Engineer: The target is a bacteriophage T5 Orf172 DNA-binding domain-containing protein: MADAERCVLCGLARPEADAGGILTCPVCGWRLGDSPDPDLPRPRVDVVYYARWDDRIKIGTTREPRRRLAAIWHQELLAFEPGGRAVEHARHVQFAHLREGGEWFRAAPELRAHAAALADGIPPWHRYARWVADALRGAVS

The starting minibinder has 71 residues: QPPKFDLDAYEDERIREDQREKIEMMREMMRRLRAAIAAGDEEEAEAQLRELQRAKRNYPDAREFLEYFLQ

In silico complex, binder last:
Amino acid sequence: MADAERCVLCGLARPEADAGGILTCPVCGWRLGDSPDPDLPRPRVDVVYYARWDDRIKIGTTREPRRRLAAIWHQELLAFEPGGRAVEHARHVQFAHLREGGEWFRAAPELRAHAAALADGIPPWHRYARWVADALRGAVS
Amino acid sequence: QPPKFDLDAYEDERIREDQREKIEMMREMMRRLRAAIAAGDEEEAEAQLRELQRAKRNYPDAREFLEYFLQ
């Protein structure tokens, strides 16, 4: 029977047959059979996140985005980009003129455009799911 | 730089910063609500109350902070 269950890796979509007939998640790209064990621990993928509250955007980094974003009060998650403290620092320098305290920056058009370009119309969690799938594929291969 | 990174200490400092930020966010929401009430701006007061209620609904720790600031 065609499986109505969501992707075993990311849970965000149902796998669909690709051009070669292999069931592949349209969100994260995980292919059925790529992993010898779907219960393998997910790799940690460092991200820099952009989270908005009112007219401010927090620019921070985390190795565990699900836990981190659940703890941060935010009205909107604008984007992720790959990277850790070095990337975070570069962004804090890049937008230093918008800094309002701690890791919070004014949500000026410049910063909003930067976050929008990173997202490129793709939900941030969908991007993250793809990076996790890619990292797991690299570690297993 | 690739240091021997103490993840626990780093996460502990992040948690403390988070607490300070949340306290300040709650103070700001309360300040806006009180200012709207003092100004007689009922539309703004209702909007700020909805934001406080949304925070309480969405974040388990927000109720604790709200109770602190209602004293």
């Amino acid at each position: 029977m065609a499986d109505a269950e969501r992707c075993v890796l990311c849970g965000l979509a149902r796998p669909e047959a690709d051009a070669g007939g292999i069931l592949t998640c349209p969100v994260c790209g995980w292919r059925l059979g790529d992993s010898p064990d779907p219960d393998l621990p997910r790799p940690r993928v460092d991200v820099v996140y952009y989270a908005r509250w009112d007219d401010r955007i927090k620019i921070g980094t985390t190795r565990e985005p699900r836990r981190r974003l659940a703890a941060i009060w935010h009205q909107e998650l604008l984007a992720f980009e790959p990277g850790g403290r070095a990337v975070e620092h570069a962004r804090h320098v890049q937008f230093a003129h918008l800094r309002e305290g701690g890791e919070w920056f004014r949500a000026a058009p410049e910063l909003r455009a930067h976050a929008a370009a990173l997202a490129d119309g793709i939900p941030p969690w969908h991007r993250y799911a793809r990076w996790v799938a890619d990292a797991l594929r690299g570690a297993v291969s | 730089q690739p240091p021997k990174f103490d993840l626990d200490a780093y996460e502990d400092e992040r948690i403390r910063e988070d607490q300070r930020e949340k306290i300040e966010m709650m103070r700001e929401m309360m300040r806006r609500l009180r200012a709207a009430i003092a100004a007689g701006d009922e539309e703004e007061a209702e909007a700020q109350l909805r934001e406080l209620q949304r925070a309480k609904r969405n974040y388990p720790d927000a109720r604790e902070f709200l109770e602190y600031f209602l004293q």

Where does it sit?

Analyst: On target strand residues W53, K58, Q75 and W104, the helical stretch R68 to A71, and loop residues D54 and I72 to H74. Every structure and binding effect here is computed, not measured.

Engineer: With the start as our reference, what does binder substitution R54M do? R54, in helix 2, rests against target Q75.

Analyst: Predicted binding is reduced. The mutant has no reliable pose, so contacts cannot explain why.

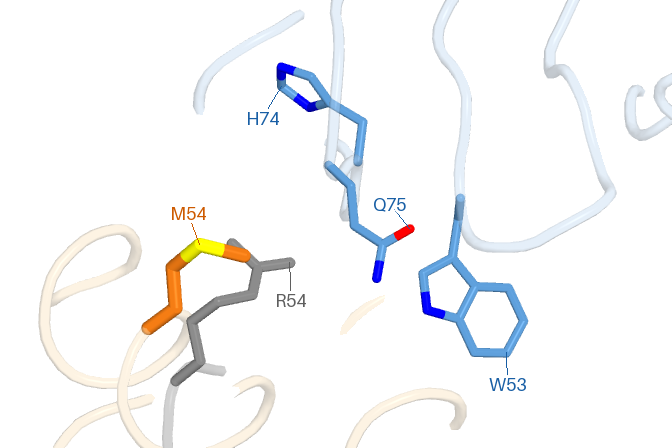
R54M near target W53, H74 and Q75, with the old side chain gray, the new one orange and target residues blue. Dashes in these pictures mark polar contacts in a single prediction; the description keeps to bonds found in a majority of the models.

Engineer: And E21Q with K22V, in helix 1? E21 pairs with target K58 and hydrogen-bonds to W104, while K22 touches target W73 and bonds to the A71 backbone.

Analyst: Computed binding goes down, and the placement is uncertain. Removing either charged side chain could be responsible.

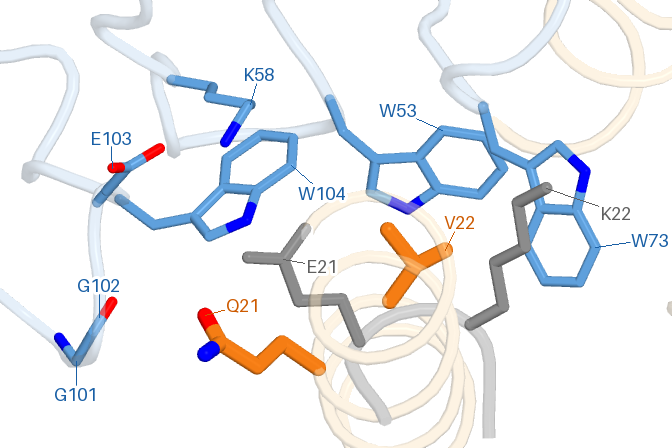
E21Q and K22V near target K58, W73 and W104.

Engineer: What about I15L, at a helix 1 position without lasting target contact?

Analyst: It is predicted to be neutral and is not kept. Leucine makes no lasting contact either, though binder R14 loses its salt bridge to target E103.

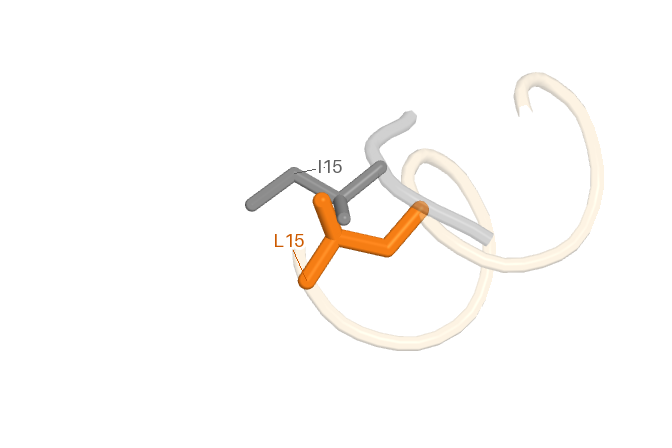
I15L, with no target residue close enough to draw.

Engineer: M25, in helix 1, lies against target W53 and W73. How does M25W fare?

Analyst: It is a poorer predicted binder, with no dependable pose. An indole may be too bulky beside those tryptophans.

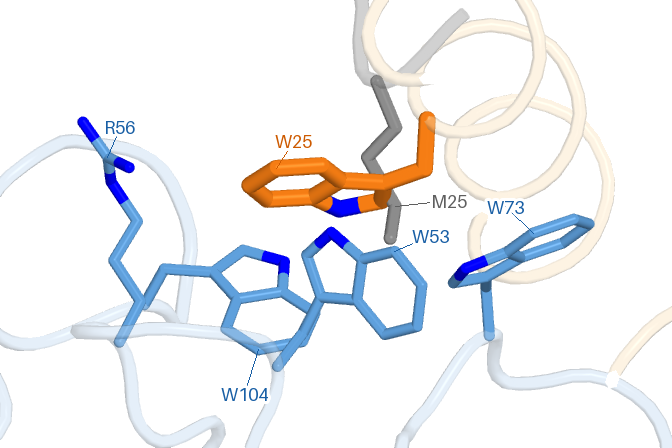
M25W near target W53, W73 and W104.

Engineer: Take E21D with M30L, both in helix 1. E21 engages target K58 and W104, while M30 has no stable contact.

Analyst: Predicted binding is greatly improved, and this becomes the reference. D21 keeps the salt bridge and hydrogen bond, and both it and binder M25 now pack against W104. The fit may be closer, but neither substitution can be credited alone.

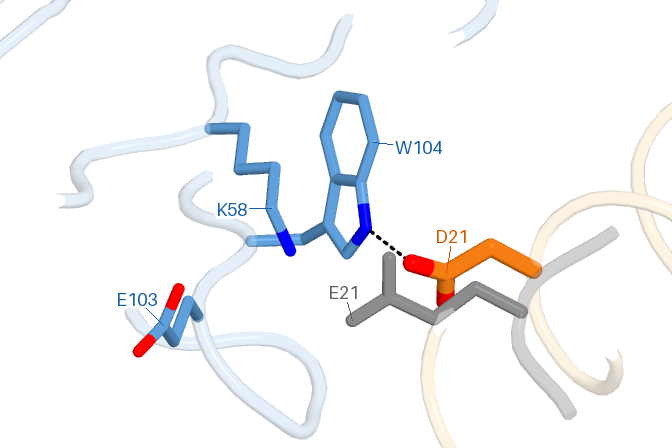
E21D near target K58, E103 and W104.

Engineer: Suppose D21E restores glutamate beside target K58 and W104, together with Q19M, off the interface in helix 1?

Analyst: Predicted binding is essentially unchanged, so the reference stays. E21 makes the same contacts as D21. Either acid seems acceptable, which hints that M30L contributed earlier, although Q19M clouds the comparison.

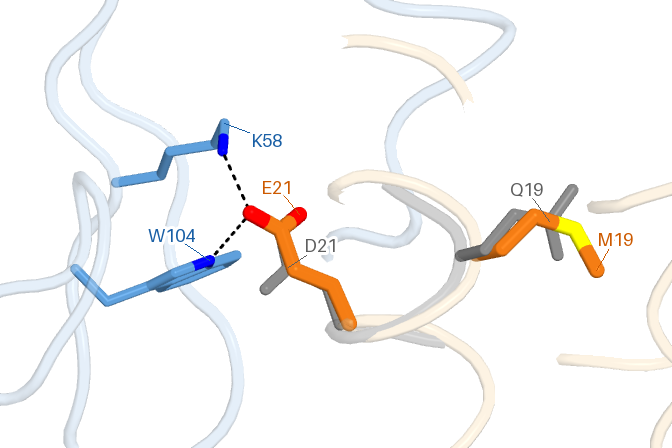
D21E and Q19M, with target K58 and W104.

Engineer: What of M25Y with E51Y? M25 touches target W53, W73 and W104, and E51, in helix 2, hydrogen-bonds to target Q75.

Analyst: The mutant is far less likely to bind, by the model, and cannot be placed reliably. A ring at 25 may again crowd the site, but E51Y could also be responsible.

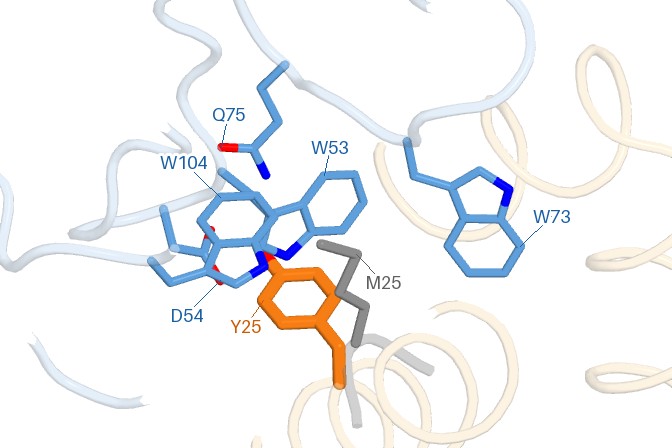
M25Y laid onto the earlier pose, near target W53, W73 and W104.

Engineer: F65, in helix 3, leans on target W73. What happens with F65E?

Analyst: Computed binding goes down. The binder shifts, and its residues 61, 62 and 65 all lose W73. A carboxylate is probably a poor cover for that indole.

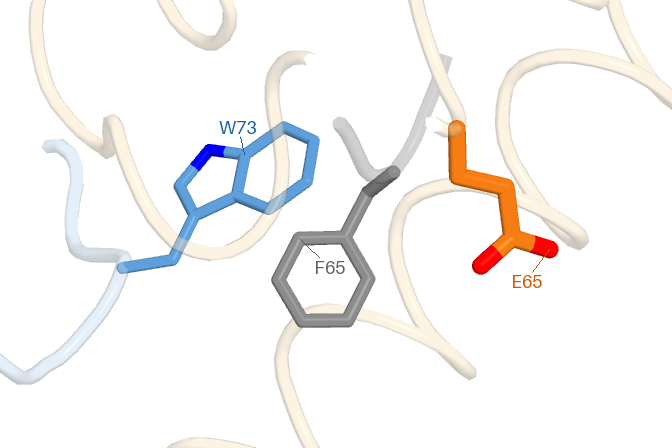
F65E beside target W73.

Engineer: And E13P, in helix 1, where E13 has no persistent target contact?

Analyst: It is predicted to be beneficial and joins the reference. Proline also stays off the target, while binder Y59 gains packing against target W53. Proline might restrain the backbone early in the helix, but the contacts give no clear explanation.

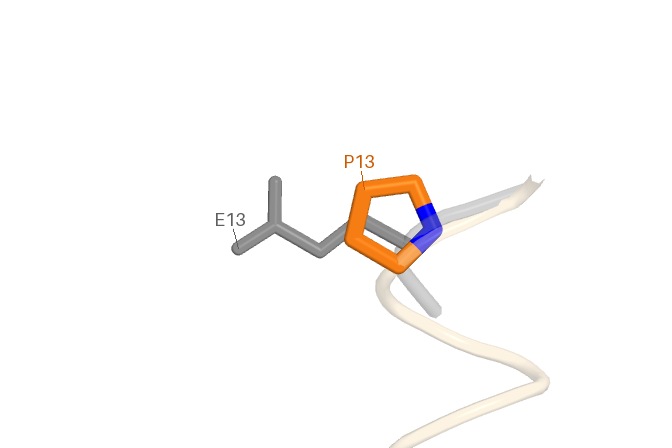
E13P, with no target residue within drawing distance.

Engineer: R32, in helix 1, forms a salt bridge with target D54. What does R32L do?

Analyst: Predicted binding is reduced. Leucine finds no steady partner, so the lost charge pair is the likely cost.

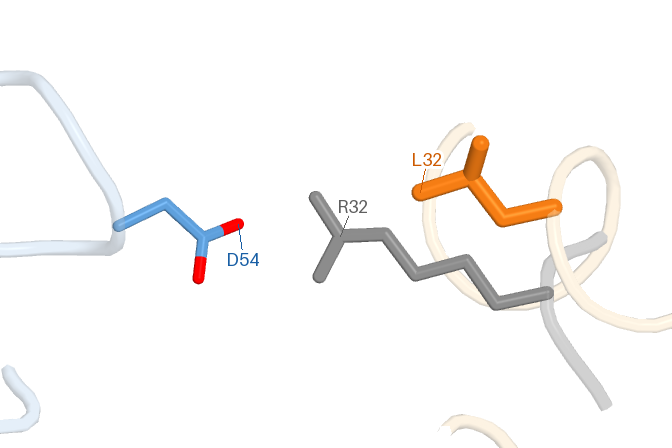
R32L near target D54.

Engineer: Consider D21V with Y59H. D21 engages target K58 and W104. Y59, in a binder loop, touches target W53 and W73 and bonds to the H74 backbone.

Analyst: This is a much poorer predicted binder. H59 keeps the packing but not the hydrogen bond, and V21 makes only packing contacts. The pose shifts, with binder D18 trading target R68 for K58. Lost polar contacts at either position could matter.

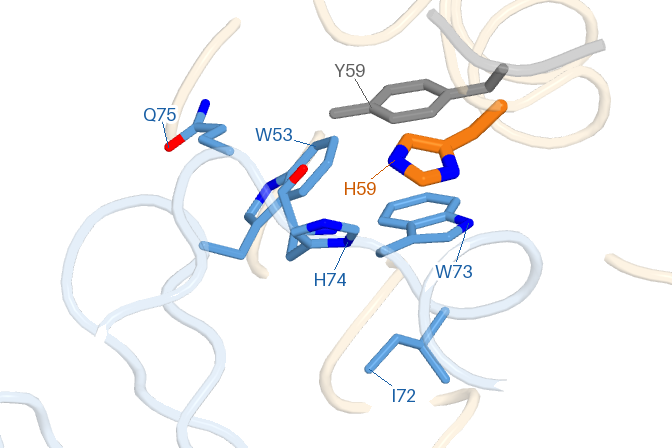
Y59H near target W53, W73 and H74.

Engineer: And Y59L with D61M? Alongside those Y59 contacts, D61 in helix 3 touches and hydrogen-bonds to target W73.

Analyst: Computed binding goes down sharply, leaving no trustworthy pose. Plausibly, neither nonpolar side chain can replace the old hydrogen bonds.

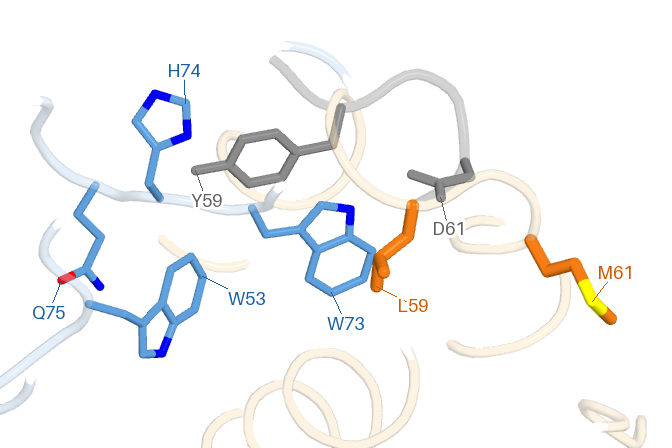
Y59L and D61M laid onto the earlier pose, near target W53, W73 and H74.

Engineer: A55, in helix 2, makes no consistent target contact. How about A55L?

Analyst: Computed binding goes up, making this the reference. L55 reaches target W53 and W73, probably filling space that alanine leaves empty. Binder Y59 leaves W53, packs against target I72, and adds hydrogen bonds to the I72 backbone and to H74. Binder D21 loses its salt bridge with target K58, so that pair appears dispensable here.

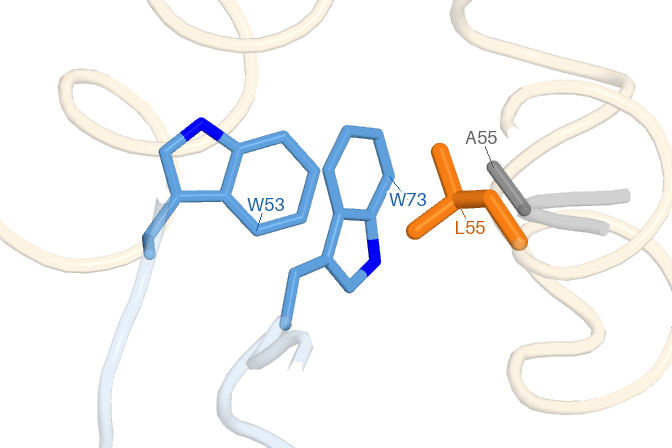
A55L beside target W53 and W73.

Engineer: What if L55Y and Y59F come together, replacing the leucine on those tryptophans and the tyrosine on the target's I72 to H74 loop?

Analyst: The pair is predicted to be strongly deleterious. Y55 touches only W73, and F59 lies against target A71 and W73 without hydrogen bonds. Binder K22 also loses its contacts. The missing hydroxyl at 59, extra bulk at 55, or both may be responsible.

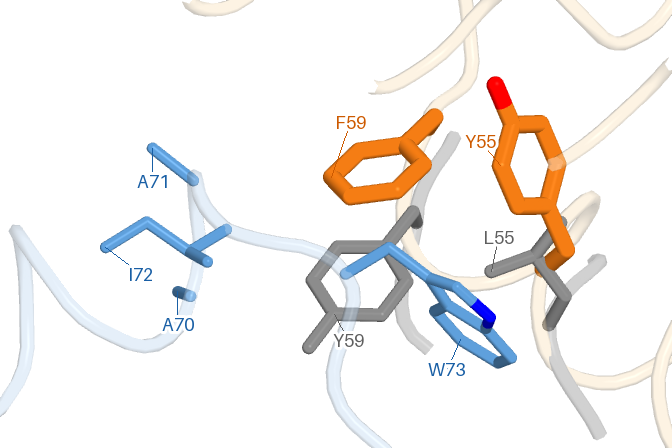
Y59F and L55Y near target A71, I72 and W73, with the old binder laid onto the new pose.

Engineer: M25 still sits among the three target tryptophans. What about M25Q?

Analyst: Predicted binding is about the same, so methionine stays. Q25 packs against W53 and W73 and bonds to the W73 backbone. Given the aromatic mutants, a slim, flexible shape seems more important here than being strictly nonpolar.

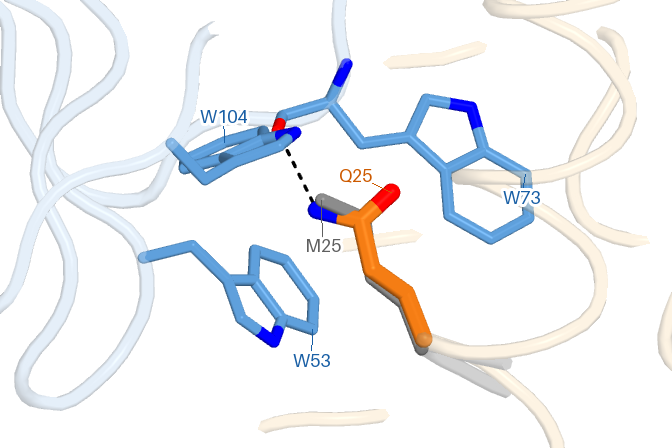
M25Q among target W53, W73 and W104.

Engineer: And Y59W alone, replacing the tyrosine bonded to target I72 and H74?

Analyst: By the model, it is far less likely to bind. W59 holds no stable contact, binder M26 loses target W73, and binder L55 loses target W53. The larger ring probably cannot reproduce tyrosine's fit and hydrogen bonds.

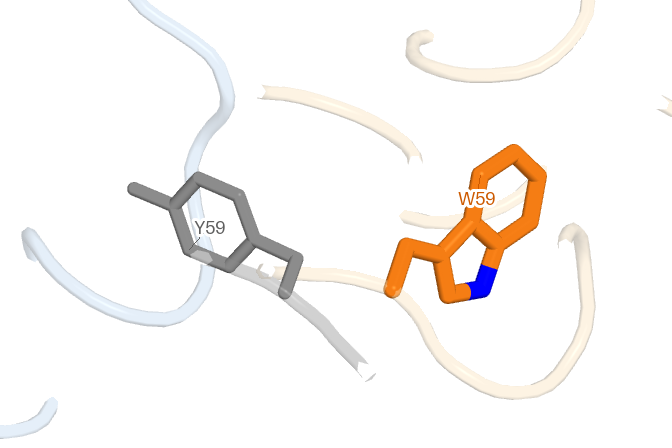
Y59W, with the old binder laid onto the new pose and no target residue close enough to draw.

Engineer: How does R32M with D61N fare? R32 pairs with target D54, and D61 touches and bonds to target W73.

Analyst: Predicted binding is greatly reduced. The binder shifts, M32 loses D54, and N61 keeps the hydrogen bond without the packing. The missing salt bridge echoes R32L, though D61N may add to the cost.

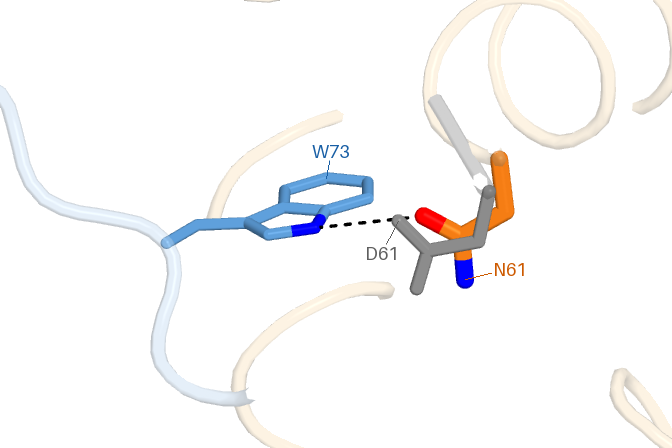
D61N beside target W73.

Engineer: What does D61L do alone, at that same W73 contact?

Analyst: It is predicted to be deleterious. Leucine makes no lasting contact, suggesting that this spot suits a hydrogen-bond acceptor for the indole NH.

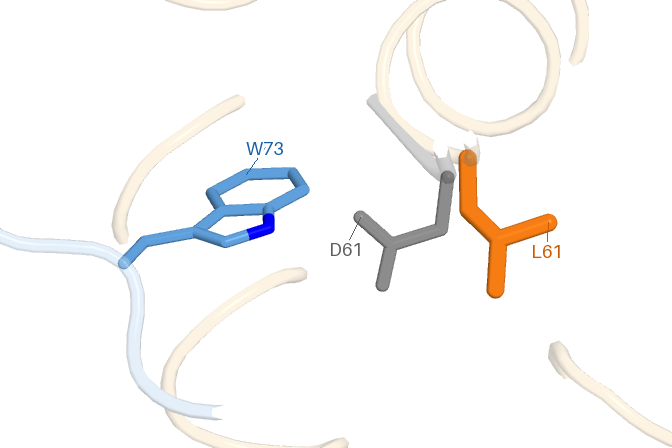
D61L near target W73.

Engineer: And R14E with M26R, in helix 1? R14 lies against the like-charged target R68, and M26 against target W73.

Analyst: Computed binding goes down steeply. E14 does form a salt bridge with R68, and R26 still touches W73, but binder F65 loses that tryptophan. A charge at 26 may disturb the nonpolar cluster, though the two effects cannot be separated.

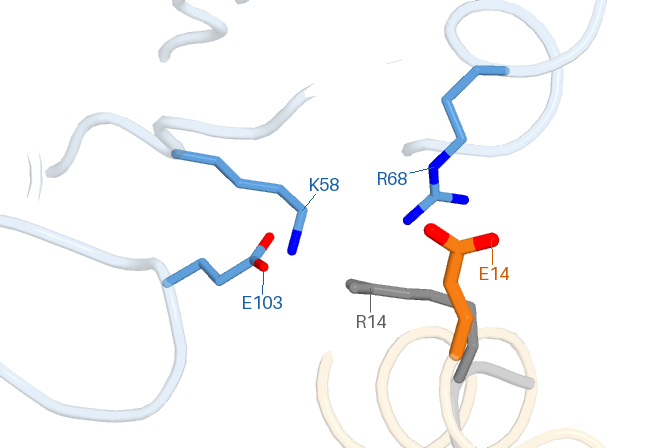
R14E near target K58, R68 and E103.

Engineer: Which design ranks highest overall?

Analyst: The one carrying E13P, E21D, M30L and A55L, a far better predicted binder than the start, with a confidently modelled interface: QPPKFDLDAYEDPRIREDQRDKIEMMREMLRRLRAAIAAGDEEEAEAQLRELQRLKRNYPDAREFLEYFLQ

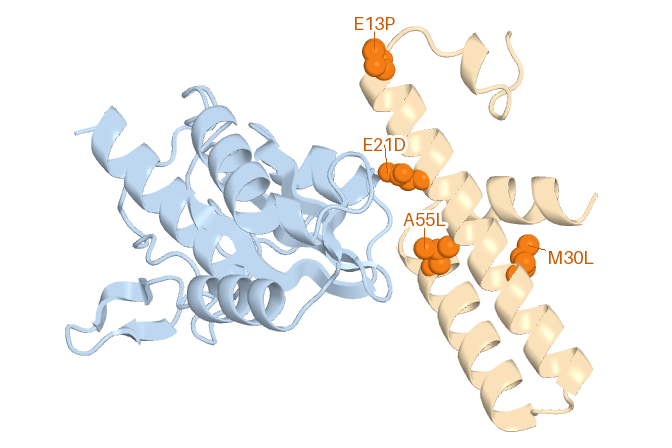
The final complex, with the target pale blue, the binder pale orange and side chains that differ from the start as orange spheres.

Engineer: So what does this target want from a binder?

Analyst: The predictions favor a largely nonpolar surface around target W53 and W73, built from binder M25, M26, M29, L55, A62 and F65, with K22 alongside. Position 25 suits a flexible methionine or glutamine, and 55 suits leucine. Away from the interface, they favor P13 and possibly L30.

Among polar contacts, they favor tyrosine at 59 bonding to the target's I72 to H74 loop, aspartate at 61 for target W73, arginine at 32 for target D54, and an acid at 21 beside target W104. Binder D18 also pairs with target R68, though no substitution tests it.

They argue against large rings at 25, an acid at 65, leucine at 32 or 61, methionine at 54 and tryptophan at 59. Other replacements for Y59, and arginine at 26, also look unfavorable, but appear only in paired substitutions.